# Shaping a minibinder against the protease Prp

A cysteine, with a histidine nearby, marks one end of the binding site on Prp, the ribosomal processing cysteine protease of Falseniella ignava. From there the site runs along a serine-rich helix flanked by strands.

The target sequence, possibly a single domain: MIQIEFESEKETIKSVTVSGHANYSEYGEDIICAAVSSQIISVENSLQLLIDHQLETEADEQQGGFVKITLPDELTRSQAHDSQVLLKHLYLAYQVLADNYPEYIQLNNHQVNQQ

The starting 64-residue minibinder: SAEEVIRAQALQDVQLALAAGIPPEKIAQGVKRFLRLAKIMGDIDPEAERRLDAEMRRYIAENH

This is the structural model for those sequences.
Amino acid sequence: MIQIEFESEKETIKSVTVSGHANYSEYGEDIICAAVSSQIISVENSLQLLIDHQLETEADEQQGGFVKITLPDELTRSQAHDSQVLLKHLYLAYQVLADNYPEYIQLNNHQVNQQ
Amino acid sequence: SAEEVIRAQALQDVQLALAAGIPPEKIAQGVKRFLRLAKIMGDIDPEAERRLDAEMRRYIAENH
């Protein structure tokens, strides 16, 4: 089961986590895993190249099958706006994938309790 | 295949970055990071990572 978790403060997305890929070795599941991972990795790349801010990316290089991206706390208004457009696009894309592959993908959006 | 999905996304990102006017060195660095993360996620092995990196670098050099 691929786990996709968005963490939001009110309507602002703060982080996205994808996990569970390292446990898939079955035929056909590799393609679904690649579809999920390619999208978050592409968005991570766009956040760095197009928006030019210091995104925090965590990946488990030892066990694999885990990536988390976290927006920095201090962004310009333009950077914050553009980052939210990309992350909300990612959420919608993942919603379509989860709807099409409910046996393989679980998508959650959690409210982060900050001030 | 998983590798074909990863390759298609990497190529599309390179093409978009070129169209956006991103400097070739930055595009190449982004590709290296993209493929490293794809390997960590289990989508490609180290040989595919090296092969795809070389392919994307050639594409960048030919199209900037």

Every structure and outcome here is a computed prediction, untested by experiment. Each step makes swaps in the incumbent, the best binder so far, and is judged against it.

## A2->D + F34->L + A38->E

Binder A2 rests against target D30, F34 covers target I41 and S42, and A38 grazes I41. What happens with two added acids and a smaller hydrophobe?

Predicted affinity decreases sharply, and no reliable pose emerges. Acids beside an aspartate and an isoleucine could both be unwelcome.

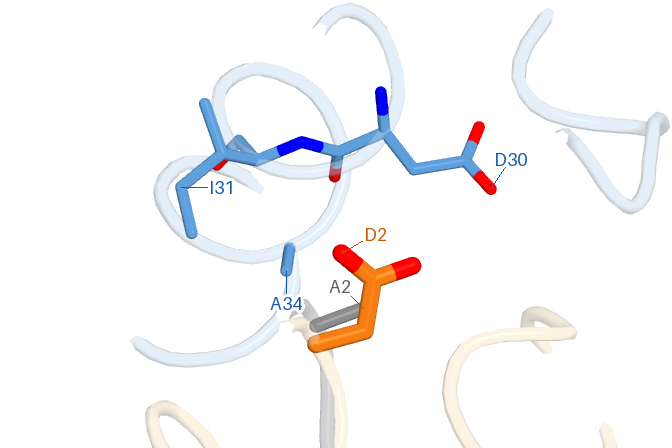
A2->D near target D30, I31 and A34, with the old side chain gray, the new one orange and target residues blue. In every panel, a dashed line is a polar contact in that particular model; only those that persist from model to model count as bonds in the text.

## I22->V + K26->R + V31->A

Binder I22 leans on target L50, K26 brushes target L49, and V31 has no lasting contact. How do these conservative swaps fare?

They are predicted to improve binding and enter the incumbent. V22 only skims the target's leucines, but R26 lies against L49, hydrogen-bonds to the Q48 backbone and forms a salt bridge with D52. Arginine's reach probably explains the gain.

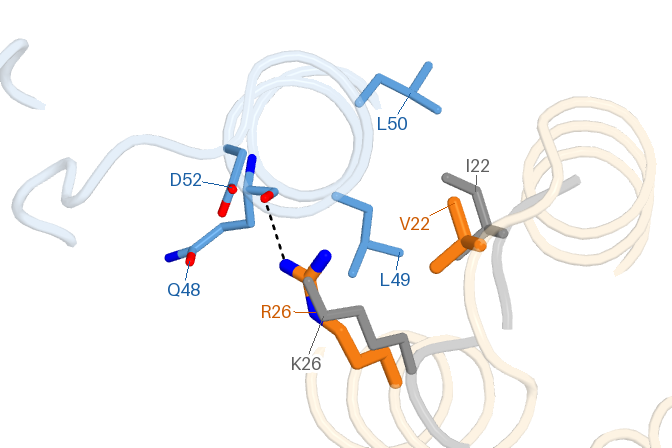
K26->R and I22->V beside target Q48, L49, L50 and D52.

## F34->L + L37->V + I40->T

Binder F34 and L37 meet target I41, while I40 lies on target A59 and E61, its backbone bonded to G65. What does trimming all three do?

The design scores far below the incumbent and cannot be placed confidently. Too little nonpolar surface may remain.

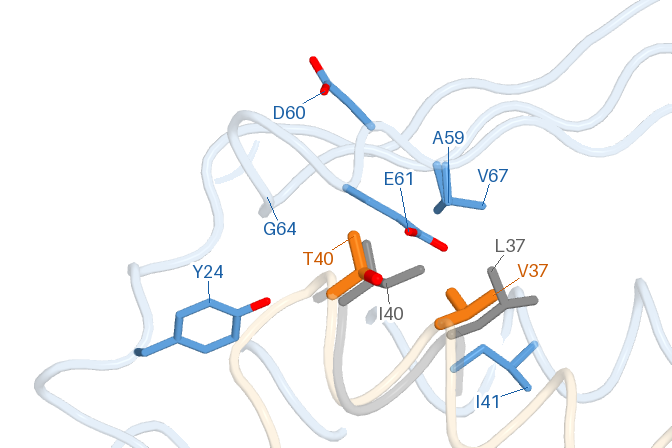
I40->T and L37->V near target I41, A59 and E61.

## R26->N + F34->L + A38->S

Binder R26 reaches target Q48, L49 and D52, F34 spans target S38, I41 and S42, and A38 grazes I41. How does the binder respond?

Predicted affinity falls steeply. N26 merely brushes target L49, L34 keeps only I41, and binder S38 adds nothing. Shorter side chains at 26 and 34 apparently cannot reach the old partners.

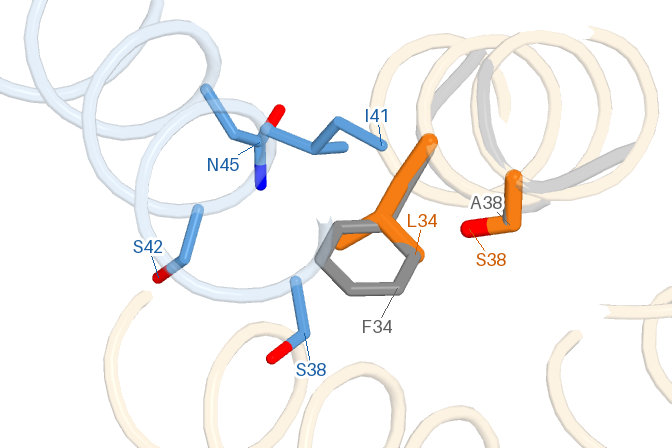
F34->L and A38->S facing target S38, I41 and S42.

## D13->P + R26->Q + L37->V

Binder D13 hydrogen-bonds to target S42, R26 pairs with target D52, and L37 touches target I41. What follows from replacing them together?

The swaps are predicted to impair binding severely, leaving no trustworthy pose. Proline may disrupt the first helix, and glutamine cannot form a salt bridge.

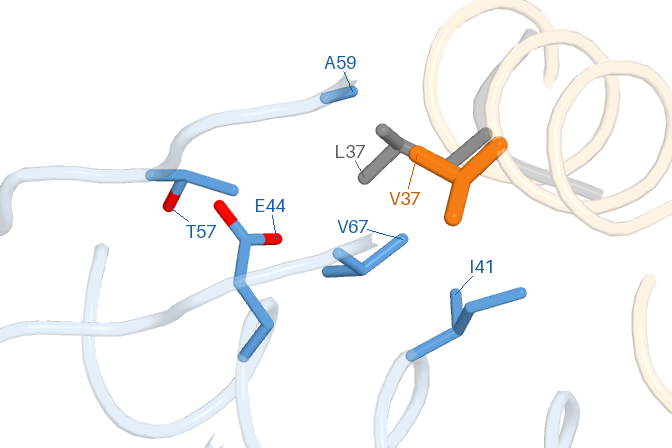
L37->V near target I41, T57 and V67.

## D13->N + R36->F

Binder D13 bonds to target S42, and R36 just reaches target E61. What comes of removing both charges?

The result scores well below the incumbent. N13 keeps the S42 bond, F36 meets E61 and the binder's G30 backbone bonds to target N45, but binder I40 leaves target A59. Losing a positive charge near E61 may hurt, though the contacts give no clear explanation.

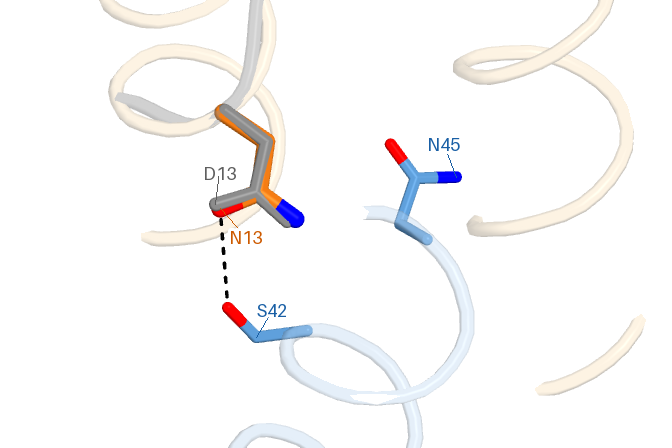
D13->N beside target S42 and N45.

## R33->Q + F34->Y + M41->Y

Binder R33 engages target E44 and T57, F34 covers the target helix, and M41 nestles among target V18, H21, S37, G65, F66 and V67. How do glutamine and two tyrosines compare?

Predicted affinity drops heavily, with no dependable pose. A rigid ring may not fit where methionine bends, and glutamine gives up the salt bridge to E44.

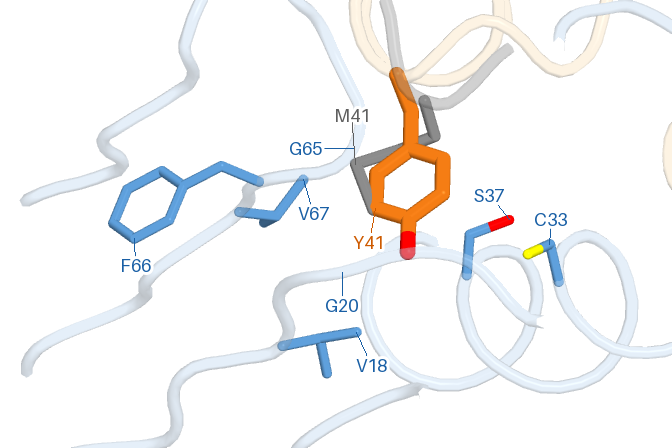
M41->Y among target V18, S37, F66 and V67.

## D13->G + R26->K + F34->L

Binder D13 and F34 both touch target S42, and R26 pairs with target D52. What is the effect of glycine, lysine and leucine here?

Binding is predicted to suffer greatly, and the pose becomes uncertain. The starting design docked with lysine at 26, so suspicion falls more on helix-loosening glycine and the missing ring.

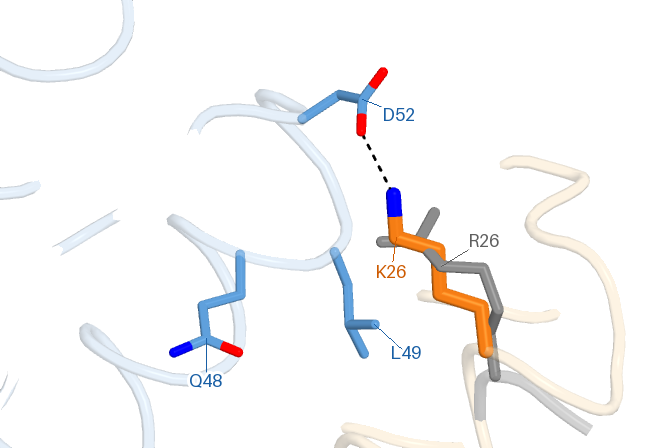
R26->K near target Q48, L49 and D52.

## Q9->N + D13->S + D43->L

Binder Q9 lies along target S38 and S42, D13 bonds to S42, and D43 bonds to target S37. What happens when these polar residues change?

The design lands far below the incumbent, without a convincing pose. Leucine's side chain cannot hydrogen-bond, and the shorter residues may fall short of the serines.

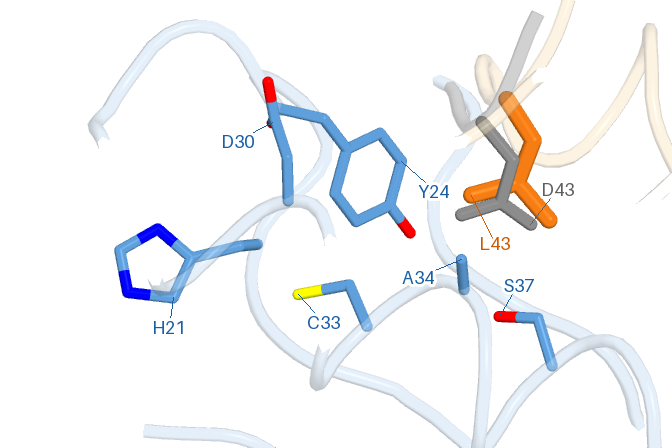
D43->L near target H21, A34 and S37.

## L16->T + D53->L

Binder L16, in the first helix, and D53, in the third, have no persistent target contact. Do swaps there matter?

Predicted affinity increases, and both are kept. Neither new residue holds the target, although binder I6 now touches target A34. The contacts hardly explain the gain, which may arise within the binder's fold.

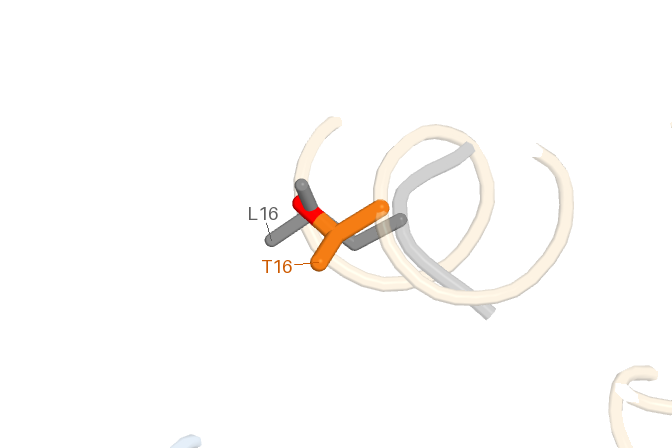
L16->T, with no target residue close enough to draw.

## A10->V + D13->N + K39->R

Binder D13 bonds to target S42, while A10 and K39 make no steady contact. How does asparagine fare in this company?

The design scores above the incumbent and replaces it. N13 bonds to target N45 and to both the side chain and backbone of S42. The binder's G30 backbone also bonds to N45, while I6 leaves target A34. An amide can donate as well as accept hydrogen bonds, which probably helps, but the same swap lost alongside R36->F, so context matters.

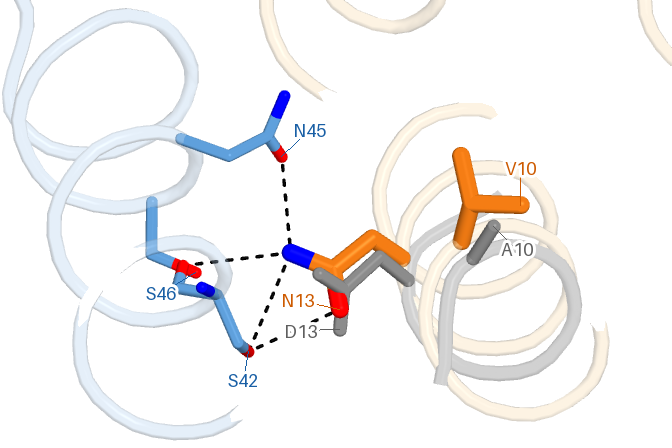
D13->N and A10->V near target S42, N45 and S46.

## Q9->M + A17->V + I40->E

Binder Q9 now bonds to target S42, A17 skims target L49 and L50, and I40 lies on target A59 and E61. Where does this combination lead?

Predicted affinity decreases greatly, and docking is unreliable. Glutamate may be repelled by E61, and methionine forfeits glutamine's hydrogen bond.

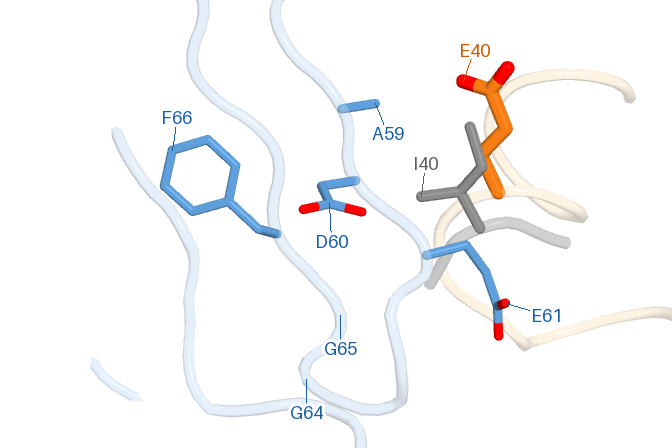
I40->E beside target A59, D60 and E61.

## G30->D + F34->I + L37->F

The binder's G30 backbone bonds to target N45, F34 covers target I41 and S42, and L37 meets target I41 and T57. What does moving the ring while adding an acid do?

It is predicted to impair binding badly. F37 reaches target I40, I41 and V67, and binder R39 pairs with target E61. However, binder D30 loses N45, I34 loses S42, and Q9 and N13 each lose a bond to S42, suggesting that the helices have shifted.

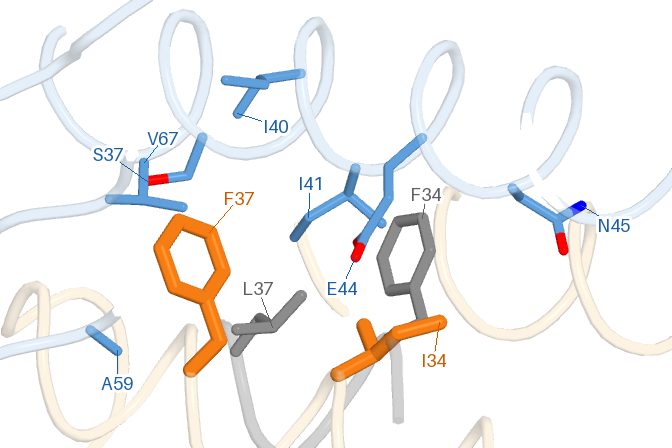
L37->F and F34->I near target I40, I41 and V67.

## A2->N + Q9->H + D43->N

Binder A2 touches target D30, Q9 bonds to target S42, and D43 bonds to target S37. How does a different polar set perform?

It scores far below the incumbent. N2 adds a bond to the target's I31 backbone and N43 retains S37, but H9 bonds to target S38 instead of S42, and binder I6 slips off S38. The first helix may sit less well.

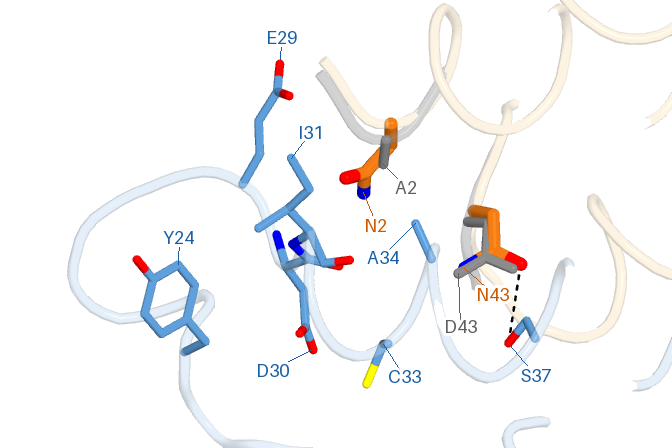
A2->N and D43->N near target D30, I31, A34 and S37.

## I6->K + R26->E + F34->N

Binder I6 rests on target S38, R26 pairs with target D52, and F34 covers target I41. What do a lysine, a glutamate and an asparagine bring?

Predicted affinity plunges, and no credible pose remains. Glutamate likely repels D52, while the other swaps remove hydrophobic cover.

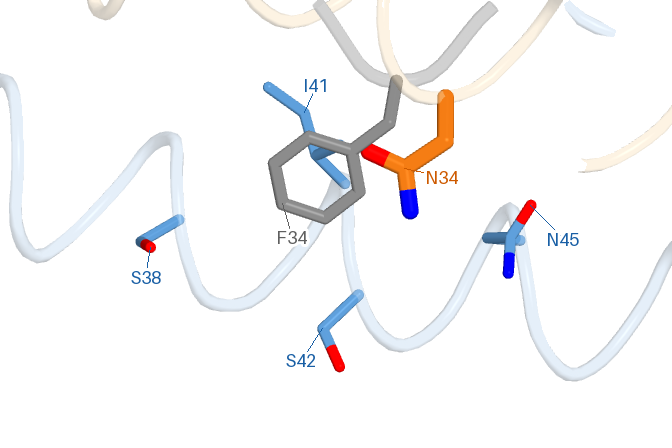
F34->N facing target S38, I41 and S42.

## Q9->F + R36->K + D43->E

Binder Q9 bonds to target S42, R36 grazes target E61, and D43 touches target A34 and S37. How does the interface take these swaps?

Predicted affinity decreases markedly, even though K36 pairs with E61 and E43 adds bonds to target H21 and the A34 backbone. F9 lies on target S38 and Q39, abandoning S42, and binder N13 loses its bonds to target N45 and the S42 backbone. Those losses seem to outweigh the gains.

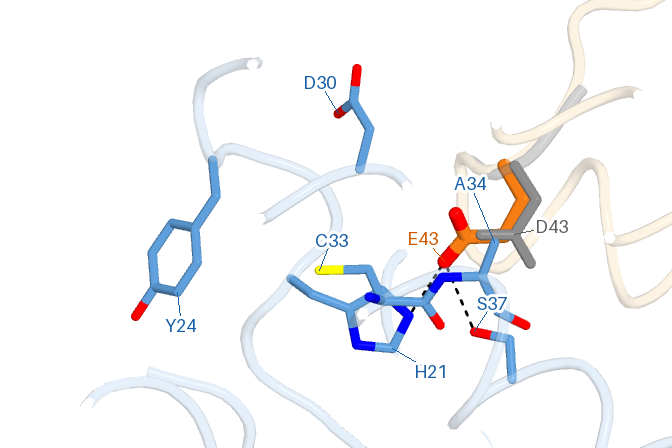
D43->E among target H21, C33, A34 and S37.

## A17->P + I40->M

Binder A17 skims target L49 and L50, and I40 contacts target A59, E61 and G65. What changes with proline and methionine?

The pair scores well below the incumbent. Both keep the old contacts, but binder I6, N13 and R26 each lose some of theirs, perhaps because proline distorts the first helix.

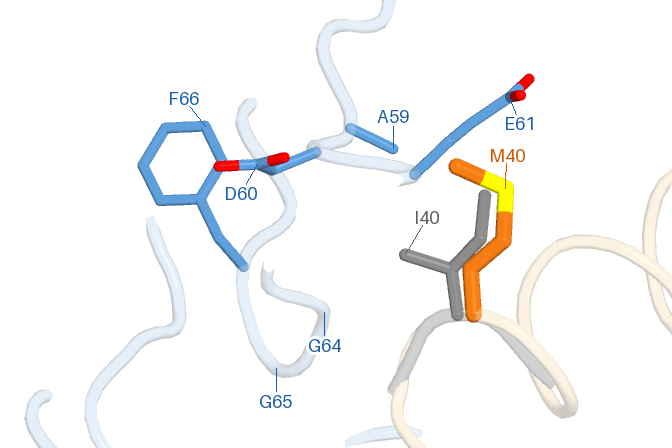
I40->M beside target A59, E61 and G65.

## N13->D + I40->A + D43->H

Binder N13 bonds to target S42 and N45, I40 contacts target A59, E61 and G65, and D43 bonds to target S37. What do aspartate, alanine and histidine offer?

They are predicted to impair binding substantially. H43 keeps S37 and reaches target C33, but D13 loses N45 and the S42 backbone, and A40 retains only E61. Both losses plausibly contribute.

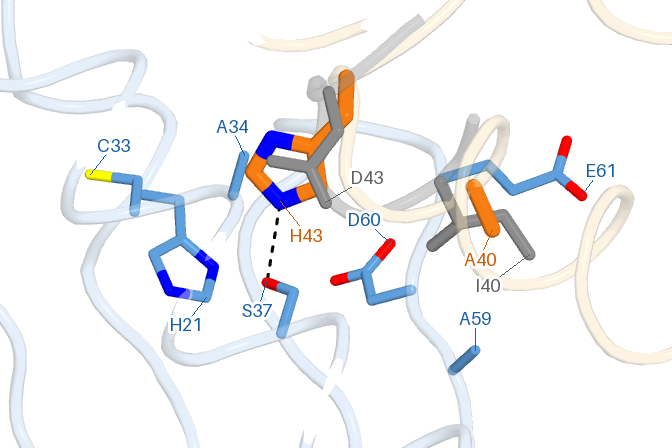
D43->H and I40->A near target C33, S37, A59 and E61.

## What Prp wants from a binder

The best design carries I22->V + K26->R + V31->A + L16->T + D53->L + A10->V + D13->N + K39->R. It scores far above the start, with a confidently predicted interface.

Its sequence: SAEEVIRAQVLQNVQTALAAGVPPERIAQGAKRFLRLARIMGDIDPEAERRLLAEMRRYIAENH

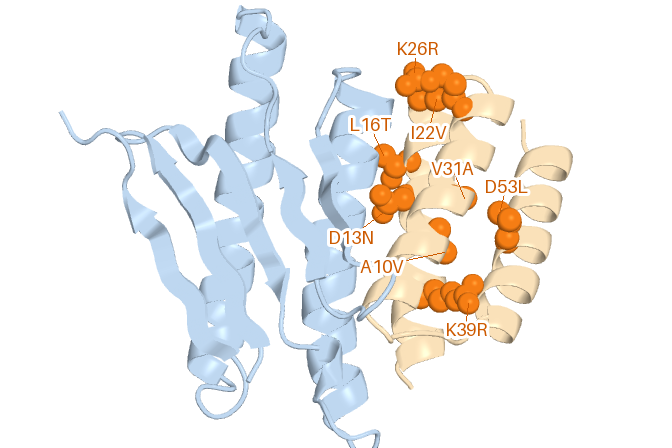
The final complex, with the target pale blue, the binder pale orange and side chains that differ from the start as orange spheres.

No swap was tested alone, so preferences at individual positions are inferences. The predictions favor a hydrophobic center on the binder: aromatic F34 and aliphatic L37 over target I41, I40 against target A59 and E61, and flexible M41 beside target V18 and V67.

Around that center they favor well-matched polar groups. The amides of binder Q9 and N13 serve target S42, with N13 and the backbone of small G30 also holding target N45. Binder R26 and R33 answer target D52 and E44, and D43 bonds to target S37.

The predictions argue against shrinking the central hydrophobes, putting proline in the first helix, placing acids opposite the target's acids, and gaining peripheral contacts at the expense of the bonds to target S42 and N45.